# Mutational analysis of a minibinder against an SRPBCC domain-containing protein

A methionine on a helix of the target, surrounded by glutamates, lay at the centre of the modelled binding site. The target was an SRPBCC domain-containing protein from Sphingobacteriales. The starting design, a 90-residue minibinder, covered this methionine with two helices and paired its second strand with the target's N-terminal strand.

Target sequence: MENKILKMSADINAPAEAVWDVLVKDELNRQWYAAFSEGSHAETDWQQGSRVIFTDDSKRGVTGILTTVEPYKIIYIDYDGEVVNGQAELNSQDAMVGAHESYVLAHKNGVTHLDVELGVPDEYAEMMEEMWKKALPILKQLAENLNK

Starting binder sequence: GRRVVVEDENGIRFELEDVPSPGPVSNRARLAFLRRFLAFFLRWFLAVPDDASPEEKERLLRIFLRALERVRELEEEAEEDDAARRRRRR

Co-folded model of the target and the binder:
Amino acid sequence: MENKILKMSADINAPAEAVWDVLVKDELNRQWYAAFSEGSHAETDWQQGSRVIFTDDSKRGVTGILTTVEPYKIIYIDYDGEVVNGQAELNSQDAMVGAHESYVLAHKNGVTHLDVELGVPDEYAEMMEEMWKKALPILKQLAENLNK
Amino acid sequence: GRRVVVEDENGIRFELEDVPSPGPVSNRARLAFLRRFLAFFLRWFLAVPDDASPEEKERLLRIFLRALERVRELEEEAEEDDAARRRRRR
Repeated sequence: MENKILKMSADINAPAEAVWDVLVKDELNRQWYAAFSEGSHAETDWQQGSRVIFTDDSKRGVTGILTTVEPYKIIYIDYDGEVVNGQAELNSQDAMVGAHESYVLAHKNGVTHLDVELGVPDEYAEMMEEMWKKALPILKQLAENLNK
Repeated sequence: GRRVVVEDENGIRFELEDVPSPGPVSNRARLAFLRRFLAFFLRWFLAVPDDASPEEKERLLRIFLRALERVRELEEEAEEDDAARRRRRR
């Protein structure tokens, strides 16, 4: 079974710091996570080596390790478990285990280029893409609004 | 296959790239997750505002129907895996 990498990019008229805030501050990232599910949020301190739990009102989700965090430059997540009843379960055969998710920022001339990558099983790829088509514009708008 | 989405006026681009499977996820595990995710996607789709174009609604429906077909395929593959496992244990 082949997997897919969903690659997305956006040019955001804001400094990297504003884009970063939209990625890591709970009150901001919930606004674009909402495109995926009700109550979608992250439980983490956003420090390199820390665990992140992504979950929602169903209390299911995915969990992984922030293997790289360089402020204003990169977040890289390796998924190693699922979330069941709000708790990480690391002996999971979840389809997202082994996938990655990354955010790479590069600021130049007043514009931050954001590259997002997400590994997904083939079965989810098109549906996940449709959800990200709704989420990314919100992320961009939030960051540009902070810059004003 | 590979797909290049033409960027919109906001500079947003999408691309899907095929890669080798990373791990030993069983067909039964894939089936369980696809069933859950498909139920979620259906609710998400039904919550999309009615001002979406007919073309967009048709595309989303086609995506949903392909996922349903994948459920049937995984059901068959999981049954074959179970049958093969039973034969090896004899």

All structures and outcomes were computed rather than measured, with each effect judged by comparing how predicted interfaces scored. Each mutant was made from, and compared with, the best design so far, termed the reference. Mutated residues always belong to the binder.

## 1. Arg13→Lys + Arg30→Asn + Leu34→Ala

Arg13 paired through its backbone with target Ser9, while in the first helix Arg30 touched target Met1 and Leu34 lay against target Glu123 and Tyr124. The mutant was far inferior by the score and could not be docked reliably. Lost packing at position 34 may have contributed, but no mutation was isolated.

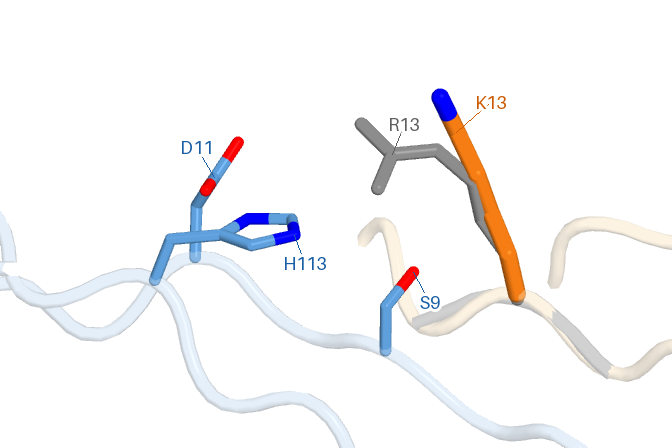
Arg13→Lys near target Ser9, Asp11 and His113, with the old side chain gray, the new one orange and target residues blue. These views use one predicted model apiece and draw its polar contacts as dashes; only those that persist from model to model count as bonds in the text.

## 2. Glu17→Leu

The strand residue Glu17 formed a backbone hydrogen bond with target Ile5 and a salt bridge with target Lys7. The score was essentially unchanged, and the reference stood. Leucine kept the backbone bond and rested against Lys7, suggesting that nonpolar contact could replace the charge pair.

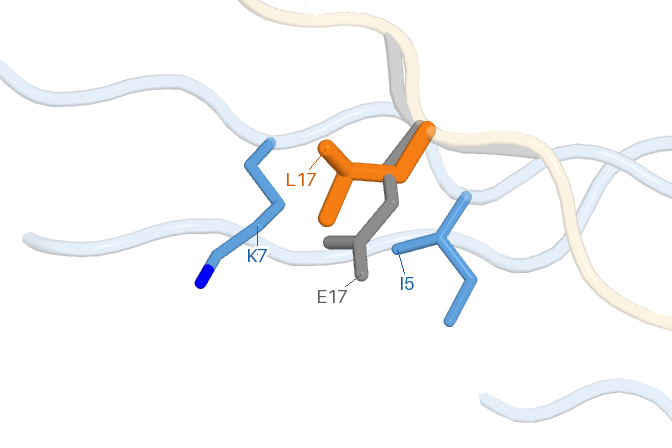
Glu17→Leu beside target Ile5 and Lys7.

## 3. Phe41→Leu

Phe41, in the first helix, contacted target Met127 and Met131. Its replacement caused a large predicted loss, and no dependable complex emerged. Methionines pack well against aromatic rings, and the smaller leucine probably covered them poorly.

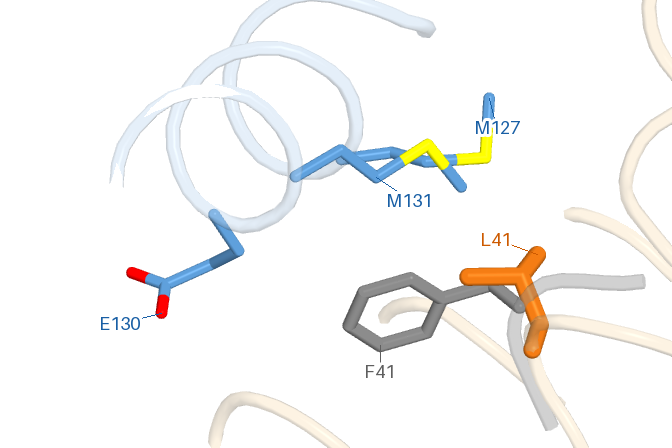
Phe41→Leu with target Met127, Glu130 and Met131.

## 4. Ala29→Pro + Phe41→Met

Ala29 grazed target Gln93, and Phe41 covered target Met127 and Met131. By the score, this pair was far inferior. Its placement was uncertain; proline may have disturbed the first helix, or methionine may have been a poor substitute for the ring.

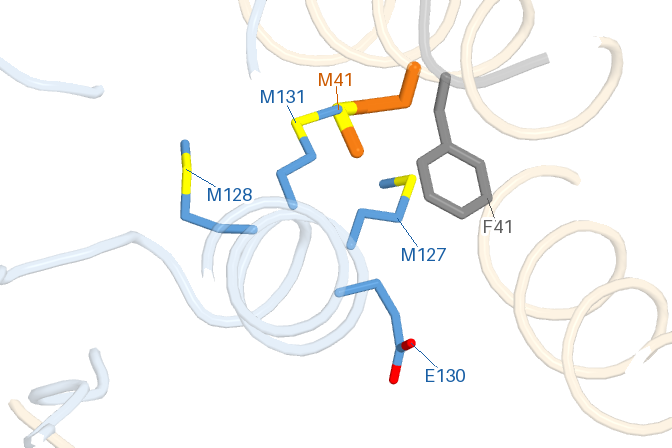
Phe41→Met, overlaid on the reference pose, with target Met127, Met128 and Met131.

## 5. Arg30→Ala + Arg59→Phe

Arg30 touched target Met1, while Arg59, in the second helix, formed a salt bridge with target Glu130 close to Lys133. A large predicted loss followed, with no well-defined binding mode. Phenylalanine plausibly suited that charged patch badly, although the mutation at position 30 could also have been responsible.

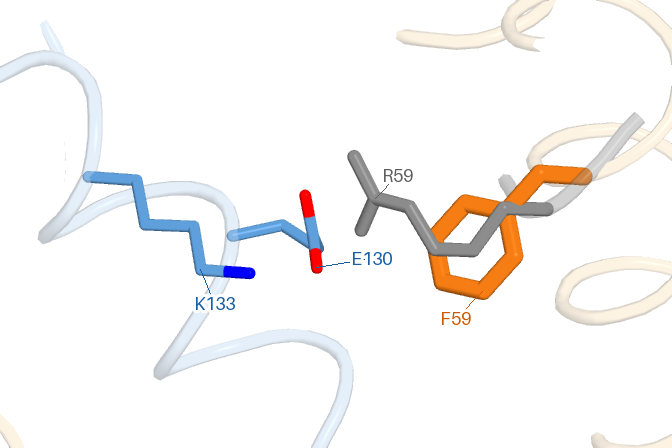
Arg59→Phe, overlaid on the reference pose, with target Glu130 and Lys133.

## 6. Leu16→Phe + Phe40→Leu + Leu60→Ile

Leu16 contacted target Lys4, Leu6 and Ala125; Phe40 met target Phe36, Ser37 and Met131; and Leu60 touched target Glu130. The combination was inferior by the score. The binder shifted, with Phe16 exchanging target Lys4 for Glu129, Leu40 retaining only Met131, and Ile60 making no persistent contact. Added bulk on the strand and reduced helical packing were both possible causes.

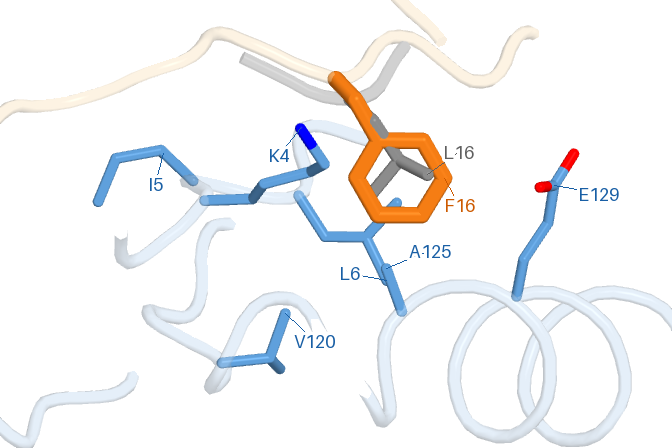
Leu16→Phe among target Lys4, Leu6, Ala125 and Glu129.

## 7. Glu17→Pro

Glu17 engaged target Ile5 through its backbone and target Lys7 through its side chain. Proline proved far inferior by the score, leaving no credible docked arrangement. Since leucine had been tolerated, the likely cause was proline's missing amide hydrogen and constrained backbone, which hinder strand pairing.

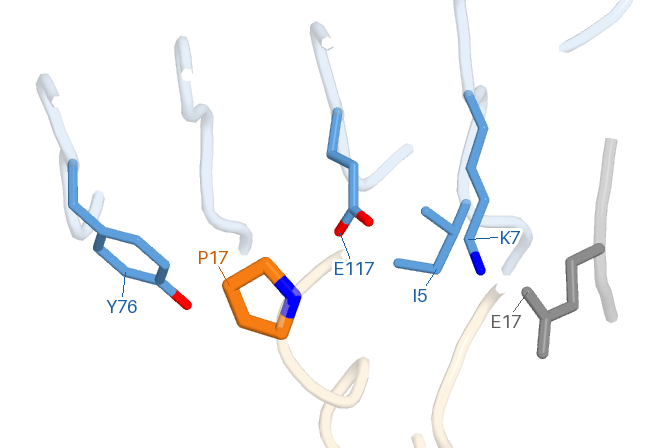
Glu17→Pro, overlaid on the reference pose, near target Ile5 and Lys7.

## 8. Phe37→Leu

From the first helix, Phe37 reached target Tyr124, Met127, Met128 and Met131. The mutation brought a predicted loss. Leucine retained only Tyr124, and binder Trp44 lost target Glu130, consistent with poorer filling of this hydrophobic patch.

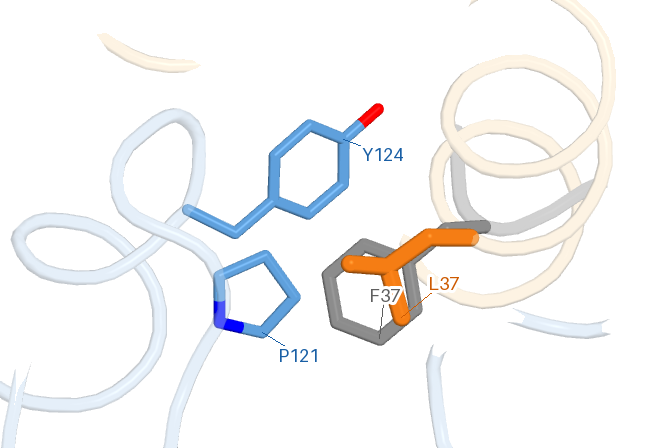
Phe37→Leu near target Pro121 and Tyr124, with the old binder overlaid on the new pose.

## 9. Phe14→Tyr + Phe37→Leu

Phe14 projected from the strand towards target Met8, Glu129, Trp132, Lys133 and Leu136, while Phe37 occupied the methionine-rich patch. The mutant scored about level with the reference and was not retained. Tyr14 kept only Met8 and Lys133, but Leu37 now reached target Met127 and Met128 as well as Tyr124. Tyrosine thus appeared to offset the cost of leucine, perhaps by altering how the binder sat.

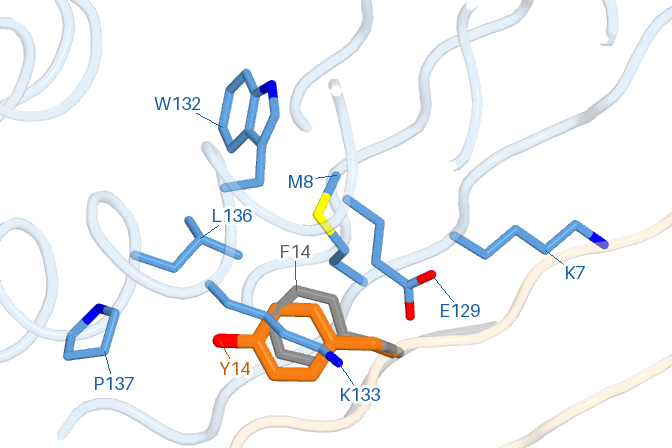
Phe14→Tyr among target Met8, Glu129, Trp132, Lys133 and Leu136.

## 10. Arg13→Thr + Arg66→Lys

Arg13 paired with the backbone of target Ser9, and Arg66, in the second helix, formed a salt bridge with target Glu126. Neither gain nor loss was predicted, so the reference remained. Both interactions survived, which probably explained the tolerance, and threonine added a hydrogen bond to Ser9.

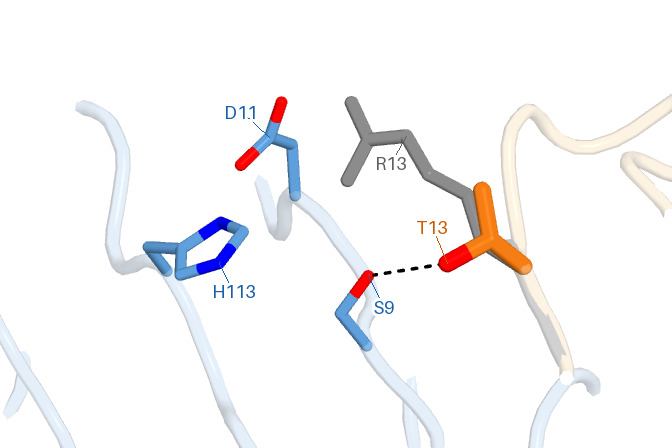
Arg13→Thr beside target Ser9, Asp11 and His113.

## 11. Glu17→Ala + Arg70→Gln

Glu17 was paired with target Ile5 and Lys7, while Arg70 lay against target Met1 and Glu123. This mutant was inferior by the score. Alanine preserved the backbone bond but, unlike leucine, offered Lys7 no contact, and glutamine kept only Glu123. Binder Phe37 and Trp44 also lost target Met127 and Met131, respectively. Either mutation might have loosened the interface.

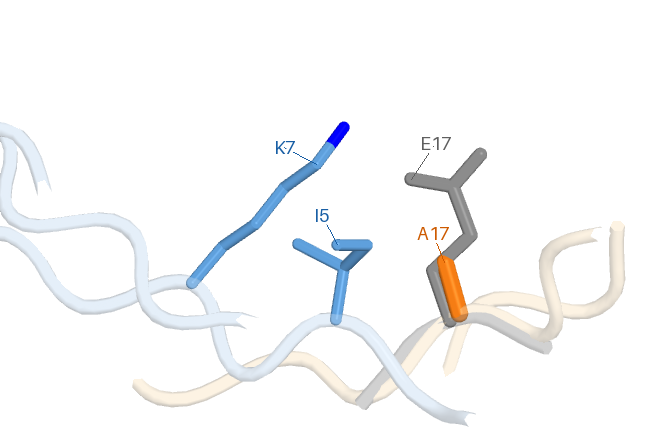
Glu17→Ala with target Ile5 and Lys7.

## 12. Ile63→Lys

Ile63, in the second helix, sat against target Glu126, Met127 and Glu130. The predicted loss was large, and the binder's position became uncertain. Despite the nearby glutamates, lysine probably placed a charge where Met127 needed nonpolar cover.

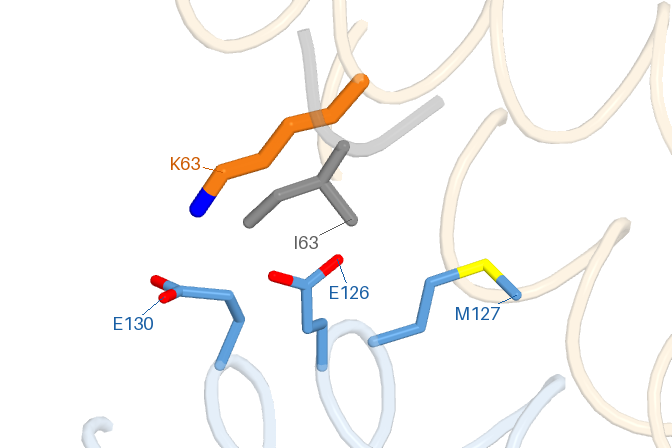
Ile63→Lys, overlaid on the reference pose, with target Glu126, Met127 and Glu130.

## 13. Asn10→Val + Leu60→Ile

The loop residue Asn10 made marginal contact with target Lys140, and Leu60 touched target Glu130. Together the mutations were far inferior by the score and gave no trustworthy complex. Ile60 had allowed docking in mutant 6, so valine may have strained the loop, although it was not tested alone.

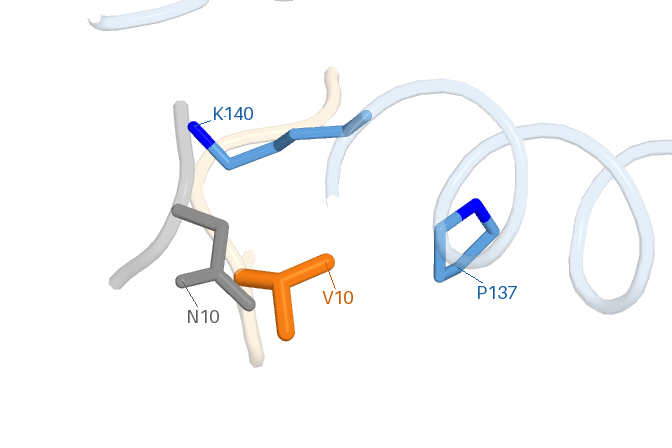
Asn10→Val near target Pro137 and Lys140.

## 14. Ala32→Arg

Ala32, in the first helix, had no consistent contact with the target. Arginine produced a large predicted gain, and this mutant became the reference. The new side chain only brushed target Gln93. Elsewhere, binder Ile12 gained target Ala10, Leu16 gained target Glu129, and Phe33 exchanged packing against target Tyr124 for Gln93. These modest changes did not explain the size of the effect.

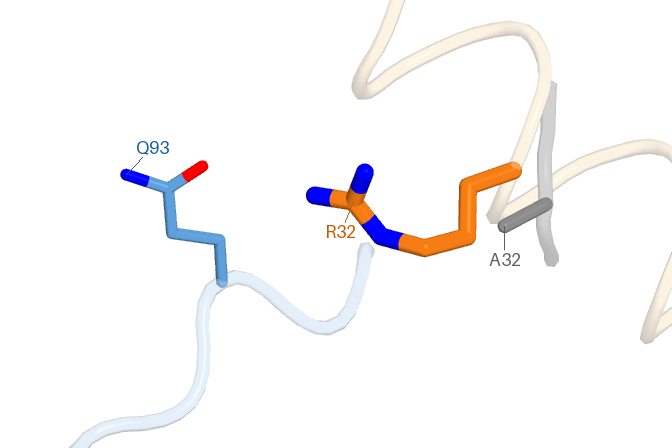
Ala32→Arg beside target Gln93.

## 15. Gly23→Arg + Ala39→Glu

Neither Gly23, in a loop, nor Ala39, in the first helix, engaged the target steadily. The mutant was superior by the score, and both mutations joined Arg32 in the reference. Arg23 hydrogen-bonded to the backbone of target Ser92 and Gln93 and lay against Val97, while binder Arg32 gained a salt bridge with target Glu82. Glu39 remained without a partner, so anchoring of the target loop was the likelier, though unproven, explanation.

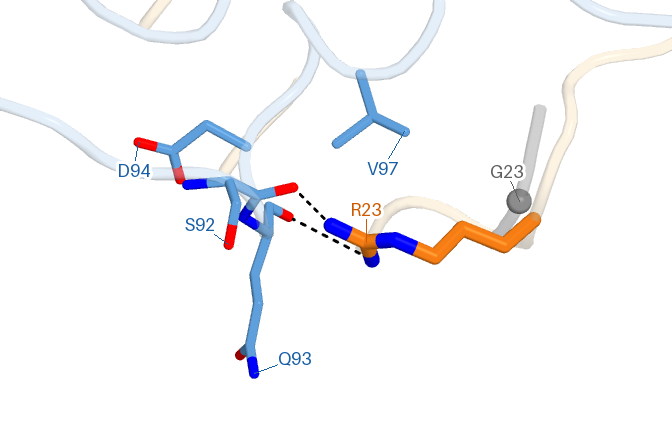
Gly23→Arg with target Ser92, Gln93, Asp94 and Val97.

## 16. Arg23→Leu + Phe37→Trp + Trp44→Ile

Arg23 held the target loop, and Phe37 filled the methionine-rich patch. Trp44 hydrogen-bonded to the backbone of target Ala35 and contacted target Phe36, Glu130, Met131 and Lys134. Replacing all three led to a large predicted loss. Leu23 merely skimmed the loop, and Trp37 and Ile44 each kept only Met131. Aliphatic side chains cannot donate the lost hydrogen bonds, and tryptophan may have fitted position 37 poorly, but these effects could not be separated.

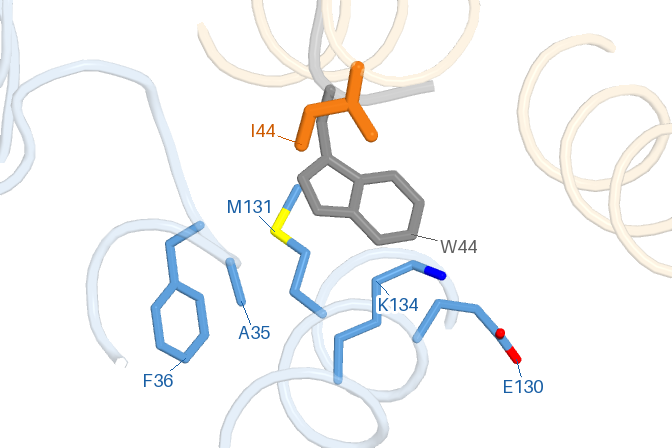
Trp44→Ile among target Ala35, Phe36, Glu130, Met131 and Lys134.

## 17. Phe41→Leu + Arg43→Val

Phe41 spanned target Met127 and Met131, whereas Arg43 scarcely reached target Ser58. The result was far inferior by the score. Leu41 touched only Met127, and Val43 had no lasting contact. In agreement with mutant 3, removal of the ring probably accounted for much of the loss.

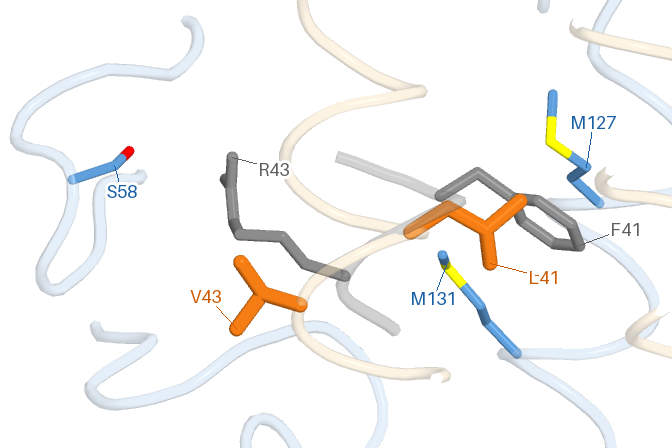
Phe41→Leu + Arg43→Val with target Ser58, Met127 and Met131.

## 18. Phe37→Leu

In the updated reference, Phe37 still contacted target Tyr124, Met127, Met128 and Met131. As in mutant 8, leucine gave a predicted loss. It kept Tyr124 and Met127 but relinquished the other methionines, and a new salt bridge between binder Arg36 and target Asp94 apparently did not compensate.

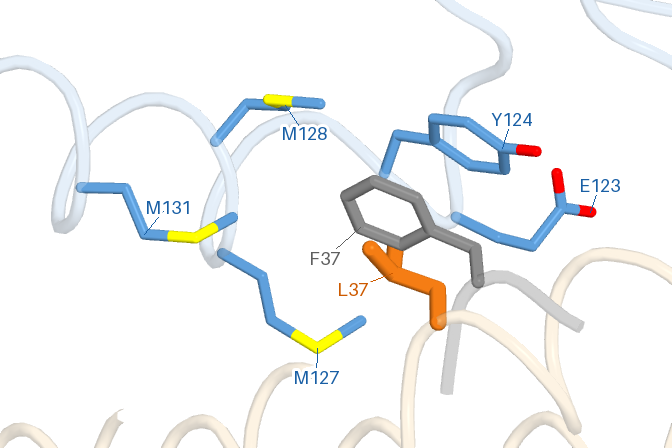
Phe37→Leu among target Tyr124, Met127, Met128 and Met131.

## 19. Phe14→Tyr + Phe33→Gly + Leu34→Phe

Phe14 lay between target Met8 and the helix bearing Trp132. Phe33 contacted target Glu82, Asp94 and Ala95, with its backbone hydrogen-bonded to target Tyr124, and Leu34 touched target Glu123 and Tyr124. This combination was superior by the score and became the reference.

Tyr14 lost Trp132 but kept its other partners, Gly33 retained only the backbone bond, and Phe34 extended its packing to target Met127. Binder Arg23 also gained hydrogen bonds to the backbone of target Asp94 and Val97. Moving the aromatic ring from position 33 to 34 may have improved coverage of Met127, although no single mutation could be credited.

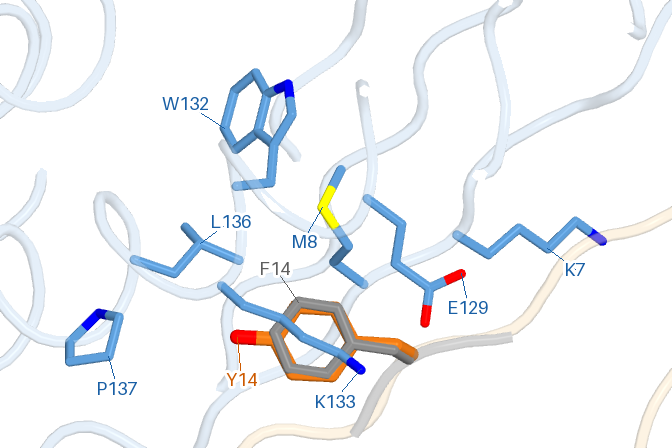
Phe14→Tyr with target Met8, Glu129, Trp132, Lys133 and Leu136.

## The resulting design and the preferences of the target

Mutant 19 was the best design overall and far superior to the start by the score. It carried Phe14→Tyr + Gly23→Arg + Ala32→Arg + Phe33→Gly + Leu34→Phe + Ala39→Glu.

Final binder sequence: GRRVVVEDENGIRYELEDVPSPRPVSNRARLRGFRRFLEFFLRWFLAVPDDASPEEKERLLRIFLRALERVRELEEEAEEDDAARRRRRR

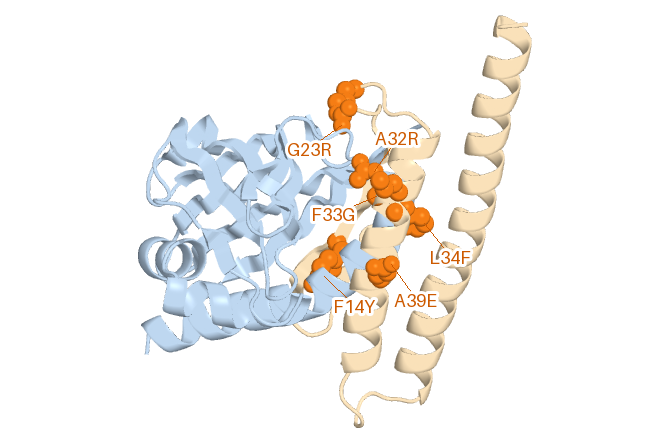
The final complex, with the target pale blue, the binder pale orange and side chains that differ from the start as orange spheres.

The predictions favored a hydrophobic core over target Tyr124, Met127, Met128 and Met131. In the binder, this meant phenylalanine at positions 37 and 41 and nonpolar isoleucine at 63, with Phe34 and Trp44 supported only by combined mutations. Alongside the core, binder residues 13 to 19 paired with the target strand, where side chains at 13 and 17 allowed some variation. At the rim, the favored designs placed arginine at 32, near target Glu82, and at 23, where it could donate hydrogen bonds to the target loop.

The changes to avoid, according to the predictions, were proline in the paired strand, lysine at 63 and leucine in place of the ring at 41. Leucine at 37 was also disfavored, having been tolerated only together with tyrosine at 14.